Side-chain swaps in a minibinder against a DUF4440 domain-containing protein

The target is a DUF4440 domain-containing protein from Alphaproteobacteria.

Target sequence: METAEQAINRHHQAINANDINAYLDSVHFPFTYQNYNGVSITVENAAAYRTQFRMPWDIIKETEPNWSHTALVSLEDVARSATSQVFKYIGQRINSAGQSEFELQAIWIAVFKDGRWGVQFRHNLGSTS

Starting binder: MKTAEELQKLSLEEKVEYFKQIAEENKEELKAAGISEEEFVDVMGDASQGNGDKFQDLYIKLFRADMEKGGKSEVERFLIIHFLPV

Structure prediction before any mutation:
């Protein structure tokens, strides 16, 4: 059985792979992502995601045109219950030359639902520096 | 286009004037999405002050119009860069 941490890693890798099916399979709905600027998006299901919103890799490429992938620096388990695990996520945005552009921090929440862990919440805290 | 840092430093009045400028520069795209200048400026003004209640519905209108054209408008790019970074 996949753990919550493994589900977070699967979600992270789907974003790096630009793989829409793997990405949507790694999510639980309703899915919320929020930003440090106060804007929050809630997506009700996978069909809504496909028809109403850009995928995270499309968004990343708009803001970071040289982005190649995000390298996972750490995934710290900061709080948990039987069906929810809260992680502090630290990732480095790596460009096409293999250099780190900046270090991103976020809160990602995995939820156990329908027999599997999946990511149901992301909050982007911005750069660590 | 102003950077996110430059936008953050503006007063609300200056932000409203900037959002009006963005709306005028993208008026055909907004019209195609069914978004008036007044709606755009109100929603962007609120979002820039931390009130995102109407942001998602506005974004969905733009996304749908852009998908019908097979691309991504400059006004959708503006929203992504300033309000939806990942």
């Amino acid at each position: 059985m996949e753990t919550a941490e493994q589900a977070i890693n699967r979600h992270h890798q789907a974003i790096n792979a630009n793989d829409i099916n793997a990405y949507l399979d790694s999510v639980h709905f309703p899915f919320t992502y929020q930003n440090y600027n106060g804007v929050s998006i809630t997506v009700e299901n996978a069909a809504a995601y496909r028809t109403q919103f850009r995928m995270p890799w499309d968004i990343i490429k708009e803001t970071e045109p040289n982005w190649s992938h995000t390298a996972l620096v750490s995934l710290e388990d900061v709080a948990r219950s039987a069906t929810s695990q809260v992680f502090k996520y630290i990732g480095q945005r790596i460009n096409s030359a293999g250099q780190s552009e900046f270090e991103l921090q976020a809160i990602w929440i995995a939820v156990f639902k329908d027999g599997r862990w999946g990511v149901q919440f992301r909050h982007n805290l911005g750069s660590t520096s | 286009m102003k950077t996110a840092e430059e936008l953050q430093k503006l007063s609300l009045e200056e932000k409203v004037e900037y959002f009006k400028q963005i709306a005028e520069e993208n008026k055909e795209e907004l019209k195609a999405a069914g978004i008036s200048e007044e709606e755009f400026v109100d929603v962007m003004g609120d979002a820039s002050q931390g009130n995102g209640d109407k942001f998602q519905d506005l974004y969905i209108k733009l996304f749908r119009a852009d998908m019908e054209k097979g691309g991504k408008s400059e006004v959708e790019r503006f929203l992504i860069i300033h309000f939806l970074p990942v």

All structures and effects here are computed rather than measured, with each effect drawn from comparing predicted interfaces.

1. Here's what Q56H, I60R, M67E and P85V do to the starting binder: they sharply lower predicted affinity. V85 loses proline's packing against target N35 and Y36 and its backbone hydrogen bond to N35. That may outweigh the new hydrogen bond from R60 to target Q52 and the salt bridge from E67 to target R54, though no swap is isolated.

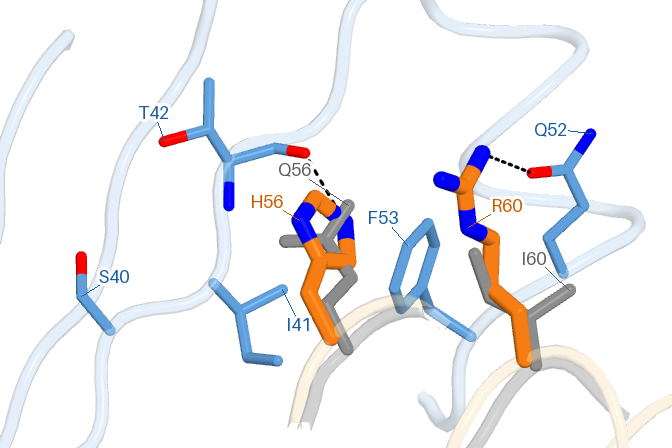
Q56H and I60R near target I41, T42, Q52 and F53, with old side chains gray, new ones orange and target residues blue. Each close-up shows one of several predicted models, with close polar atoms joined by dashes; the discussion ignores those that don't recur across predictions.

2. In this model, A4L, M44L and I80L appear to leave the binder much worse at binding the target. L4 reaches target Y36, L44 makes no lasting contact, and L80 trades target E62 for R54. Binder G71 and K72 both let go of R54, but the contacts do not clearly explain so large a drop. The starting design stays.

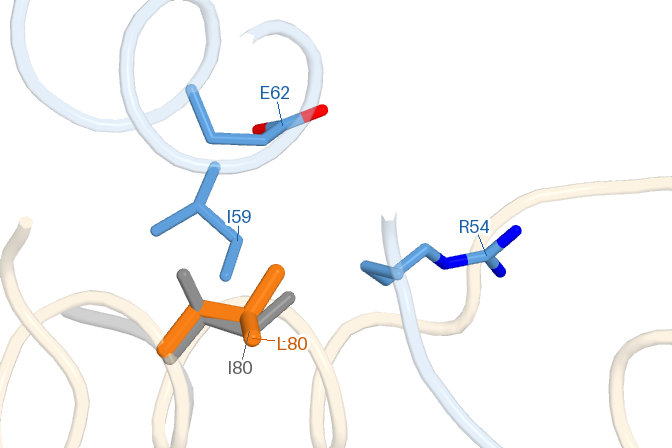
I80L beside target R54, I59 and E62.

3. Predicted effect on affinity, F63H, M67E, I81R and V86Q: beneficial. H63 keeps a ring against target Q52, F53 and R54 while adding hydrogen bonds to R54 and the T51 backbone. E67 and R81 turn glancing contacts into salt bridges with target R54 and E62, respectively. Q86 retains valine's contacts, reaches target Y33 and hydrogen-bonds to target R122. Adding polar partners while preserving most packing probably helps, and all four swaps carry forward.

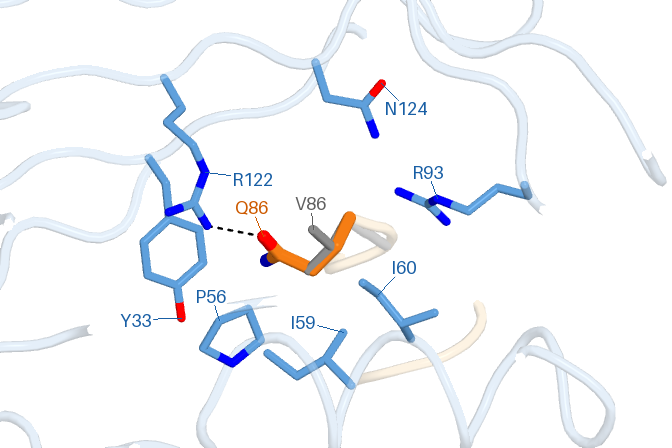
V86Q among target Y33, P56, I59, I60, R93 and R122.

4. Here's what G71P, F83L and Q86N do to the best design so far: they greatly reduce predicted affinity. L83 still meets target V39 but loses the backbone hydrogen bond to target N37. N86, one carbon shorter than glutamine, keeps only the backbone bond to target R93, suggesting that it lacks the reach this pocket needs.

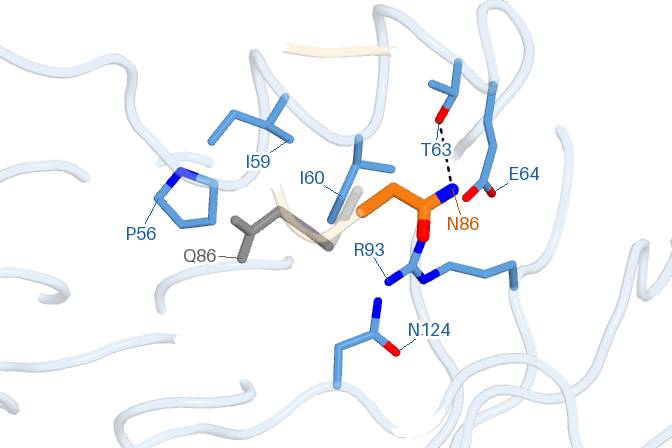
Q86N near target P56, I59, I60 and R93.

5. In this model, Q8K, G52A and D57E appear to leave the binder about as good at binding as before. The added methyl of A52 rests on target V39, while K8 and E57, like their predecessors, find no stable partner. None is kept.

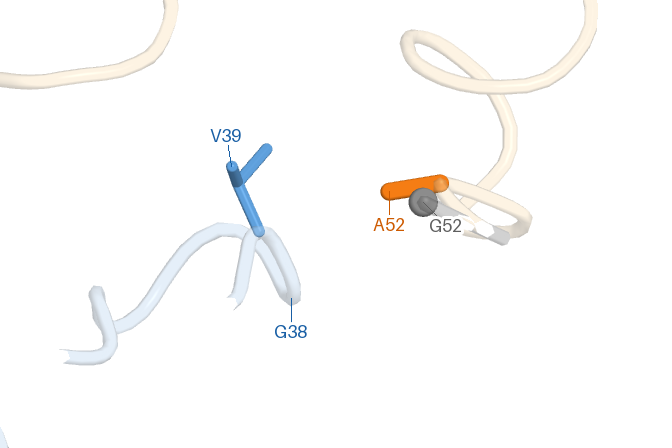
G52A beside target G38 and V39.

6. Predicted effect on affinity, I60D, H63N and Q86V: strongly detrimental. The mutant cannot be placed reliably, so any explanation is tentative. D60 puts a charge where isoleucine lay against target Q52 and F53, N63 removes a ring from the same patch, and V86 has no amide to offer target R122.

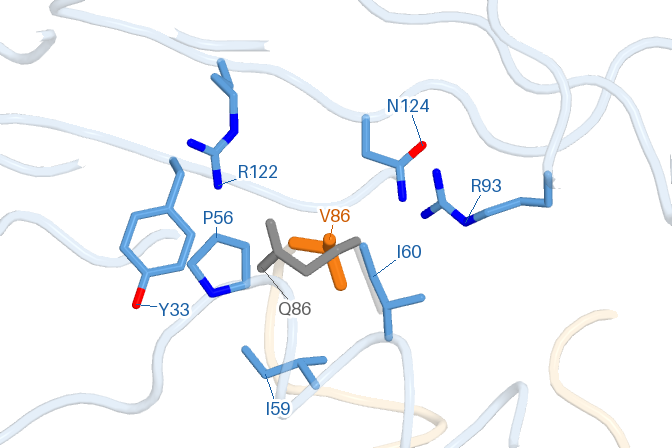
Q86V with target Y33, P56, R93 and R122.

7. Here's what F55L, Q56R and I80T do to this binder: they cut predicted affinity steeply. L55 still touches target V39, and R56 keeps the hydrogen bond to the target T42 backbone but leaves target I41. T80 gains a hydrogen bond to target R54, while binder H63 slips off target F53. Lost nonpolar contact may outweigh the gains.

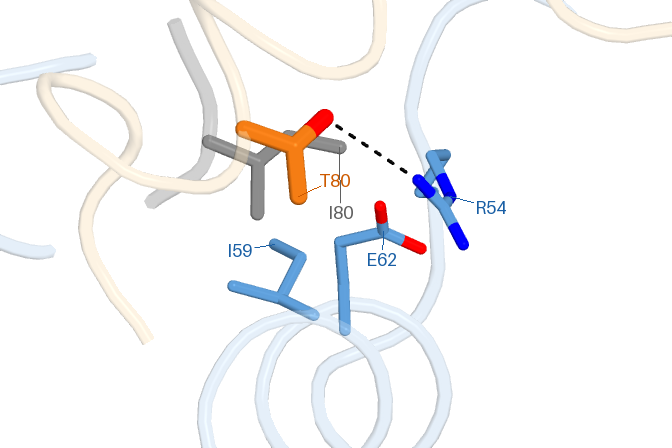
I80T beside target R54, I59 and E62.

8. In this model, K72A, R77E, F83Y and P85I appear to leave the binder far worse at binding. A72 gives up a salt bridge to target D58, and E77 faces target E62 with a like charge where arginine paired with it. Y83 preserves phenylalanine's contacts, but I85 loses the backbone bond to target N124. Charge mismatch is a plausible contributor.

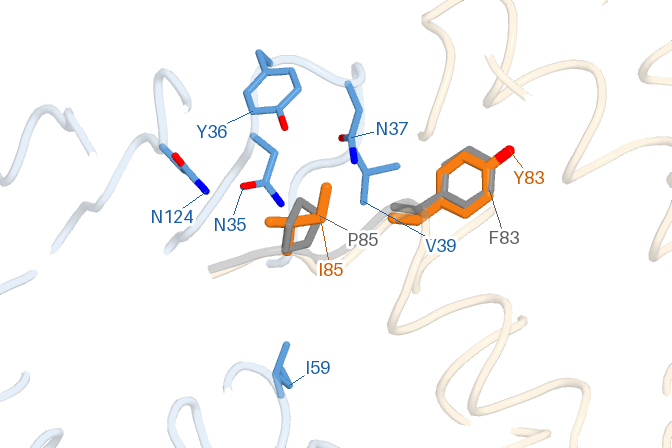
P85I and F83Y near target N35, N37, V39 and N124.

9. Predicted effect on affinity, Y59F, R64F and D66N: highly detrimental. Of the three original residues, only Y59 has a firm contact, with target F53. The mutant removes its hydroxyl and two nearby charges, but yields no trustworthy complex to explain the loss.

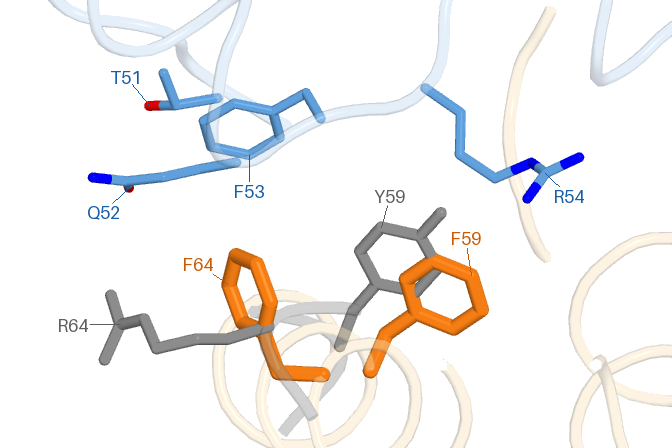
Y59F and R64F with target T51, Q52, F53 and R54.

10. Here's what E29D, D66S and I80L do to this binder: they raise predicted affinity. L80 holds on to target I59 and E62 and adds R54, while binder K72 and R81 engage target E62 further. D29 makes no lasting contact, and S66 only grazes target R54. I80L also appears in the unsuccessful mutant 2, so its value may depend on the surrounding residues. All three swaps carry forward.

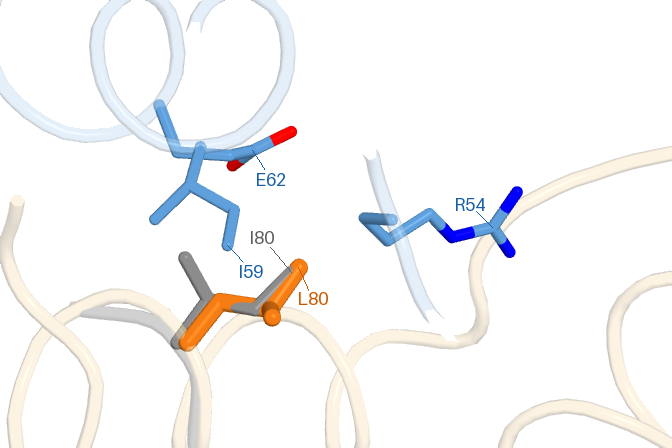
I80L with target R54, I59 and E62.

11. In this model, I60Q, E67Q, L84Q and Q86W appear to leave the binder much poorer at binding. Neutral Q67 loses the salt bridge to target R54, and Q84 leaves hydrophobic target I41 for N35 and T63. W86 still lies in its pocket but no longer hydrogen-bonds to target R93 or R122. A new bond from Q60 to target Q52 apparently cannot compensate.

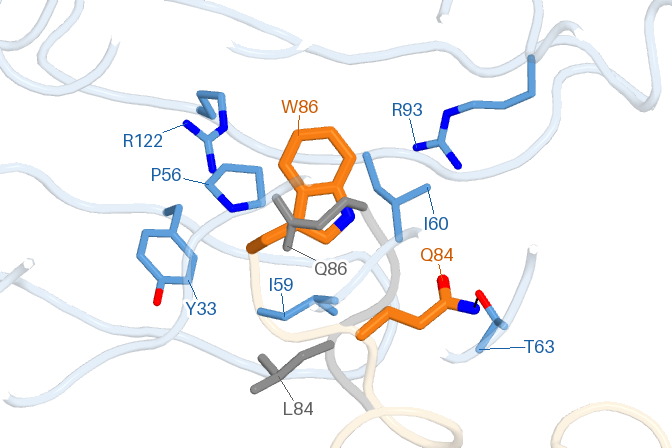
Q86W and L84Q near target I59, T63, R93 and R122, with the old binder laid onto the new pose.

12. Predicted effect on affinity, F55L, I60L and L84F: severely detrimental. F84 stays on target I41, but the binder shifts. L55 loses target V39 and I41, L60 loses target Q52 and F53, and binder Q56 releases target T42. Every swap stays hydrophobic, which suggests that shape matters on this surface too.

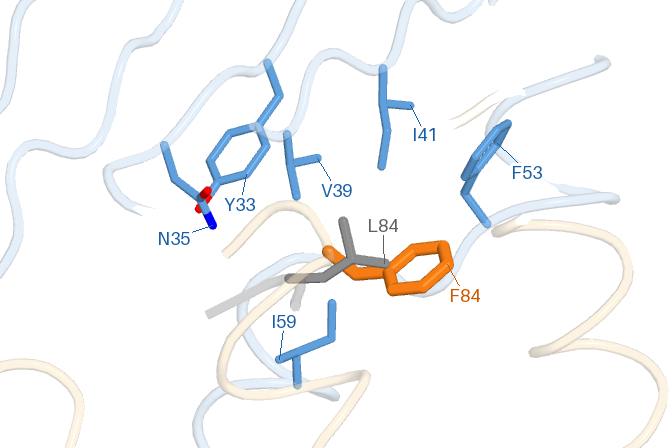
L84F among target Y33, V39, I41 and F53.

13. Here's what F55Y, H63N, K72G and Q86V do to this binder: they lower predicted affinity drastically. The binding arrangement is uncertain. Possible costs include losing the lysine that pairs with target D58 and E62, the ring against target F53, and the amide that meets target R122.

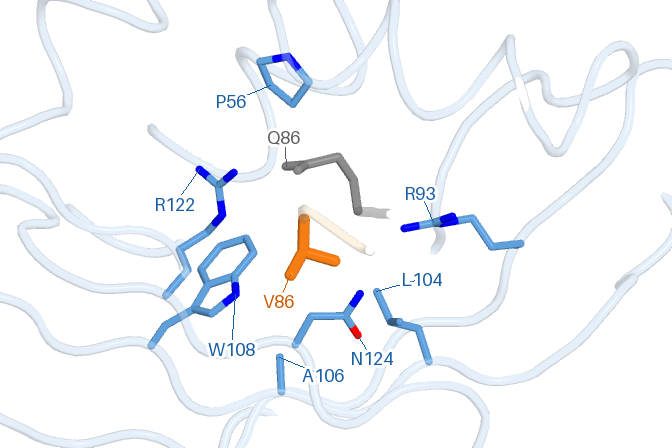
Q86V near target P56, R93, L104 and R122, with the mutant laid onto the earlier design's pose.

14. In this model, F55K, Q56N and Q86V appear to leave the binder far less able to bind. Again no dependable placement emerges. K55 brings a charge to where phenylalanine covered target V39 and I41, and the shorter N56 may not reach the target T42 backbone.

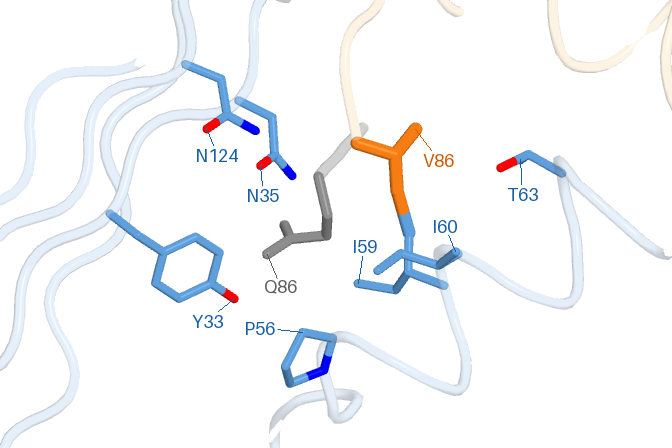
Q86V with target Y33, P56, I59 and I60.

15. Predicted effect on affinity, S66W, R81N and L84T: strongly detrimental. W66 settles against target R54, perhaps crowding it, since binder H63 and E67 lose their polar links to that arginine. N81 forfeits the salt bridge to target E62, and the small T84 only brushes target I41, which leucine covered.

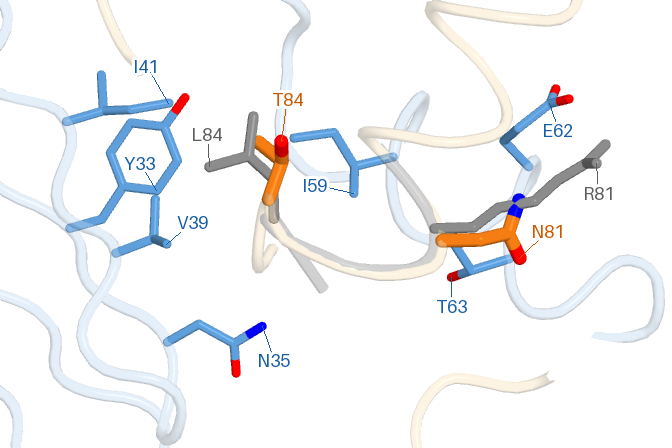
L84T and R81N near target I41, I59, E62 and T63.

16. Here's what Y59F, E67G and Q86V do to this binder: they greatly weaken predicted affinity. F59 moves from target F53 to R54, and G67 removes a salt bridge to R54 while possibly loosening its own helix. V86 keeps most of the pocket packing but cannot hydrogen-bond to target R122 through its side chain.

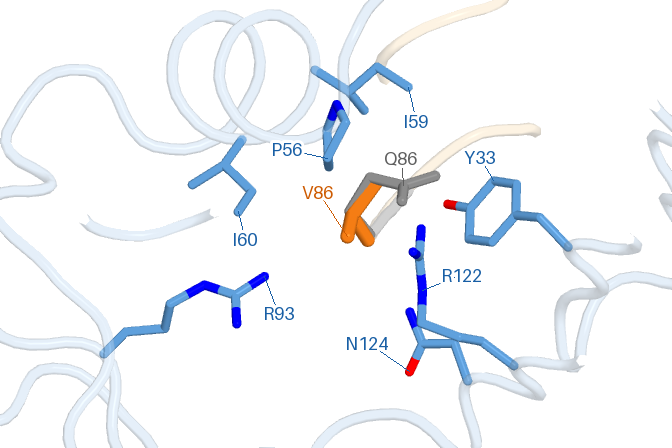
Q86V among target P56, I59, I60, R93 and R122.

17. In this model, F55I, E67H and R81L appear to leave the binder much worse at binding. I55 reaches target V39 but no longer I41. H67 and L81 give up the salt bridges to target R54 and E62, supporting the idea that matched charges help here.

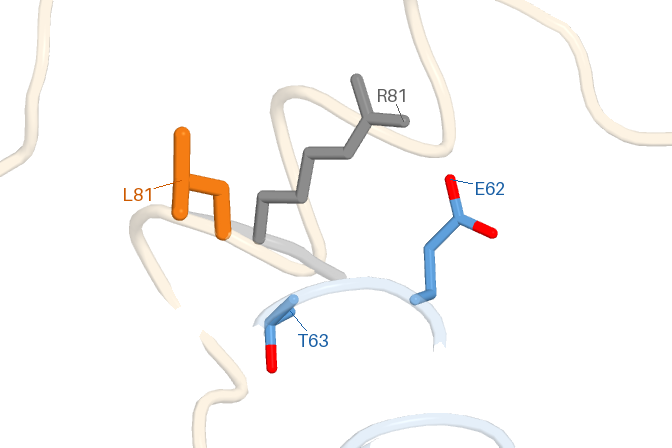
R81L beside target E62 and T63.

18. Predicted effect on affinity, E67M, K72P and Q86V: detrimental. M67 only skims target R54, P72 loses the salt bridges to target D58 and E62, and V86 loses the bond to target R122. Much of the packing survives, so the missing polar contacts are the likely cost. Mutant 10 remains the best design so far.

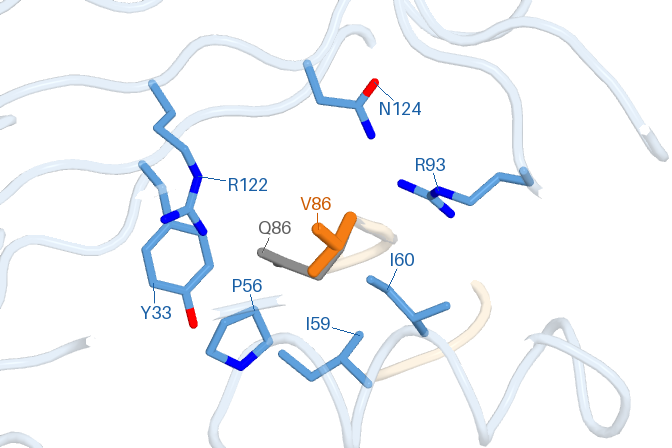
Q86V near target Y33, P56, R93 and R122.

19. Here's what A4L, L7F and Q49R do to this binder: they raise predicted affinity. L4 comes just within reach of target Y36, F7 and R49 make no lasting target contact, and binder H82 loses its backbone bond to target N37. These contacts do not explain the gain. All three swaps are kept.

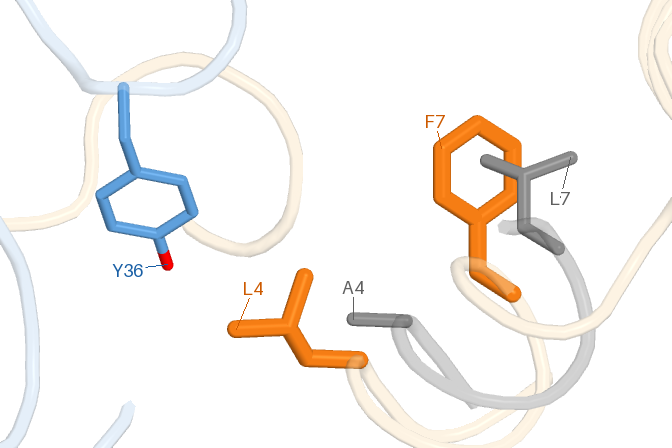
A4L and L7F with target Y36.

Mutant 19 is the best design overall and is predicted to bind far better than the start. It carries A4L, L7F, E29D, Q49R, F63H, D66S, M67E, I80L, I81R and V86Q.

Final binder: MKTLEEFQKLSLEEKVEYFKQIAEENKEDLKAAGISEEEFVDVMGDASRGNGDKFQDLYIKLHRASEEKGGKSEVERFLLRHFLPQ

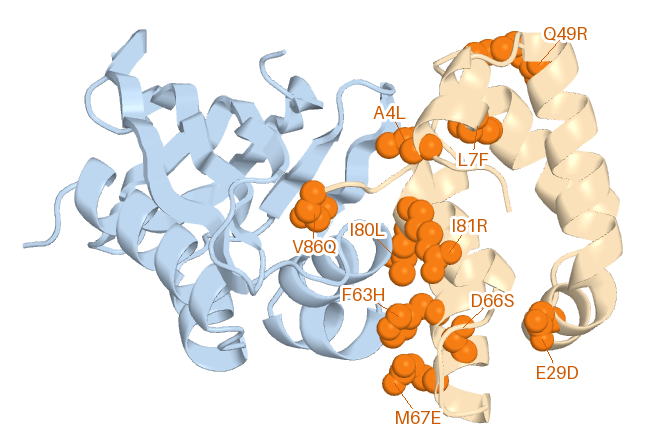
The final complex, with the target pale blue, the binder pale orange and side chains that differ from the start as orange spheres.

Because the swaps come in groups, each position's preference is an inference. The predictions favor closely fitted, largely hydrophobic side chains: binder F55, F83 and L84 over target V39 and I41, binder Y59 and I60 over target F53, and binder L80 against target I59. Binder Q56 and H63 combine packing with hydrogen bonds to the target backbone. At the binder's tail, the predictions favor P85 against target N35 and Y36, followed by Q86, which is long enough to lie on target P56, I59 and I60 and still bond to R122.

They also favor complementary charges, with binder E67 and E76 facing target R54, and binder K72, R77 and R81 facing target E62. They argue against removing or reversing those charges, putting polar or differently shaped side chains at binder positions 55, 60 and 84, and replacing Q86 with something shorter or much bulkier.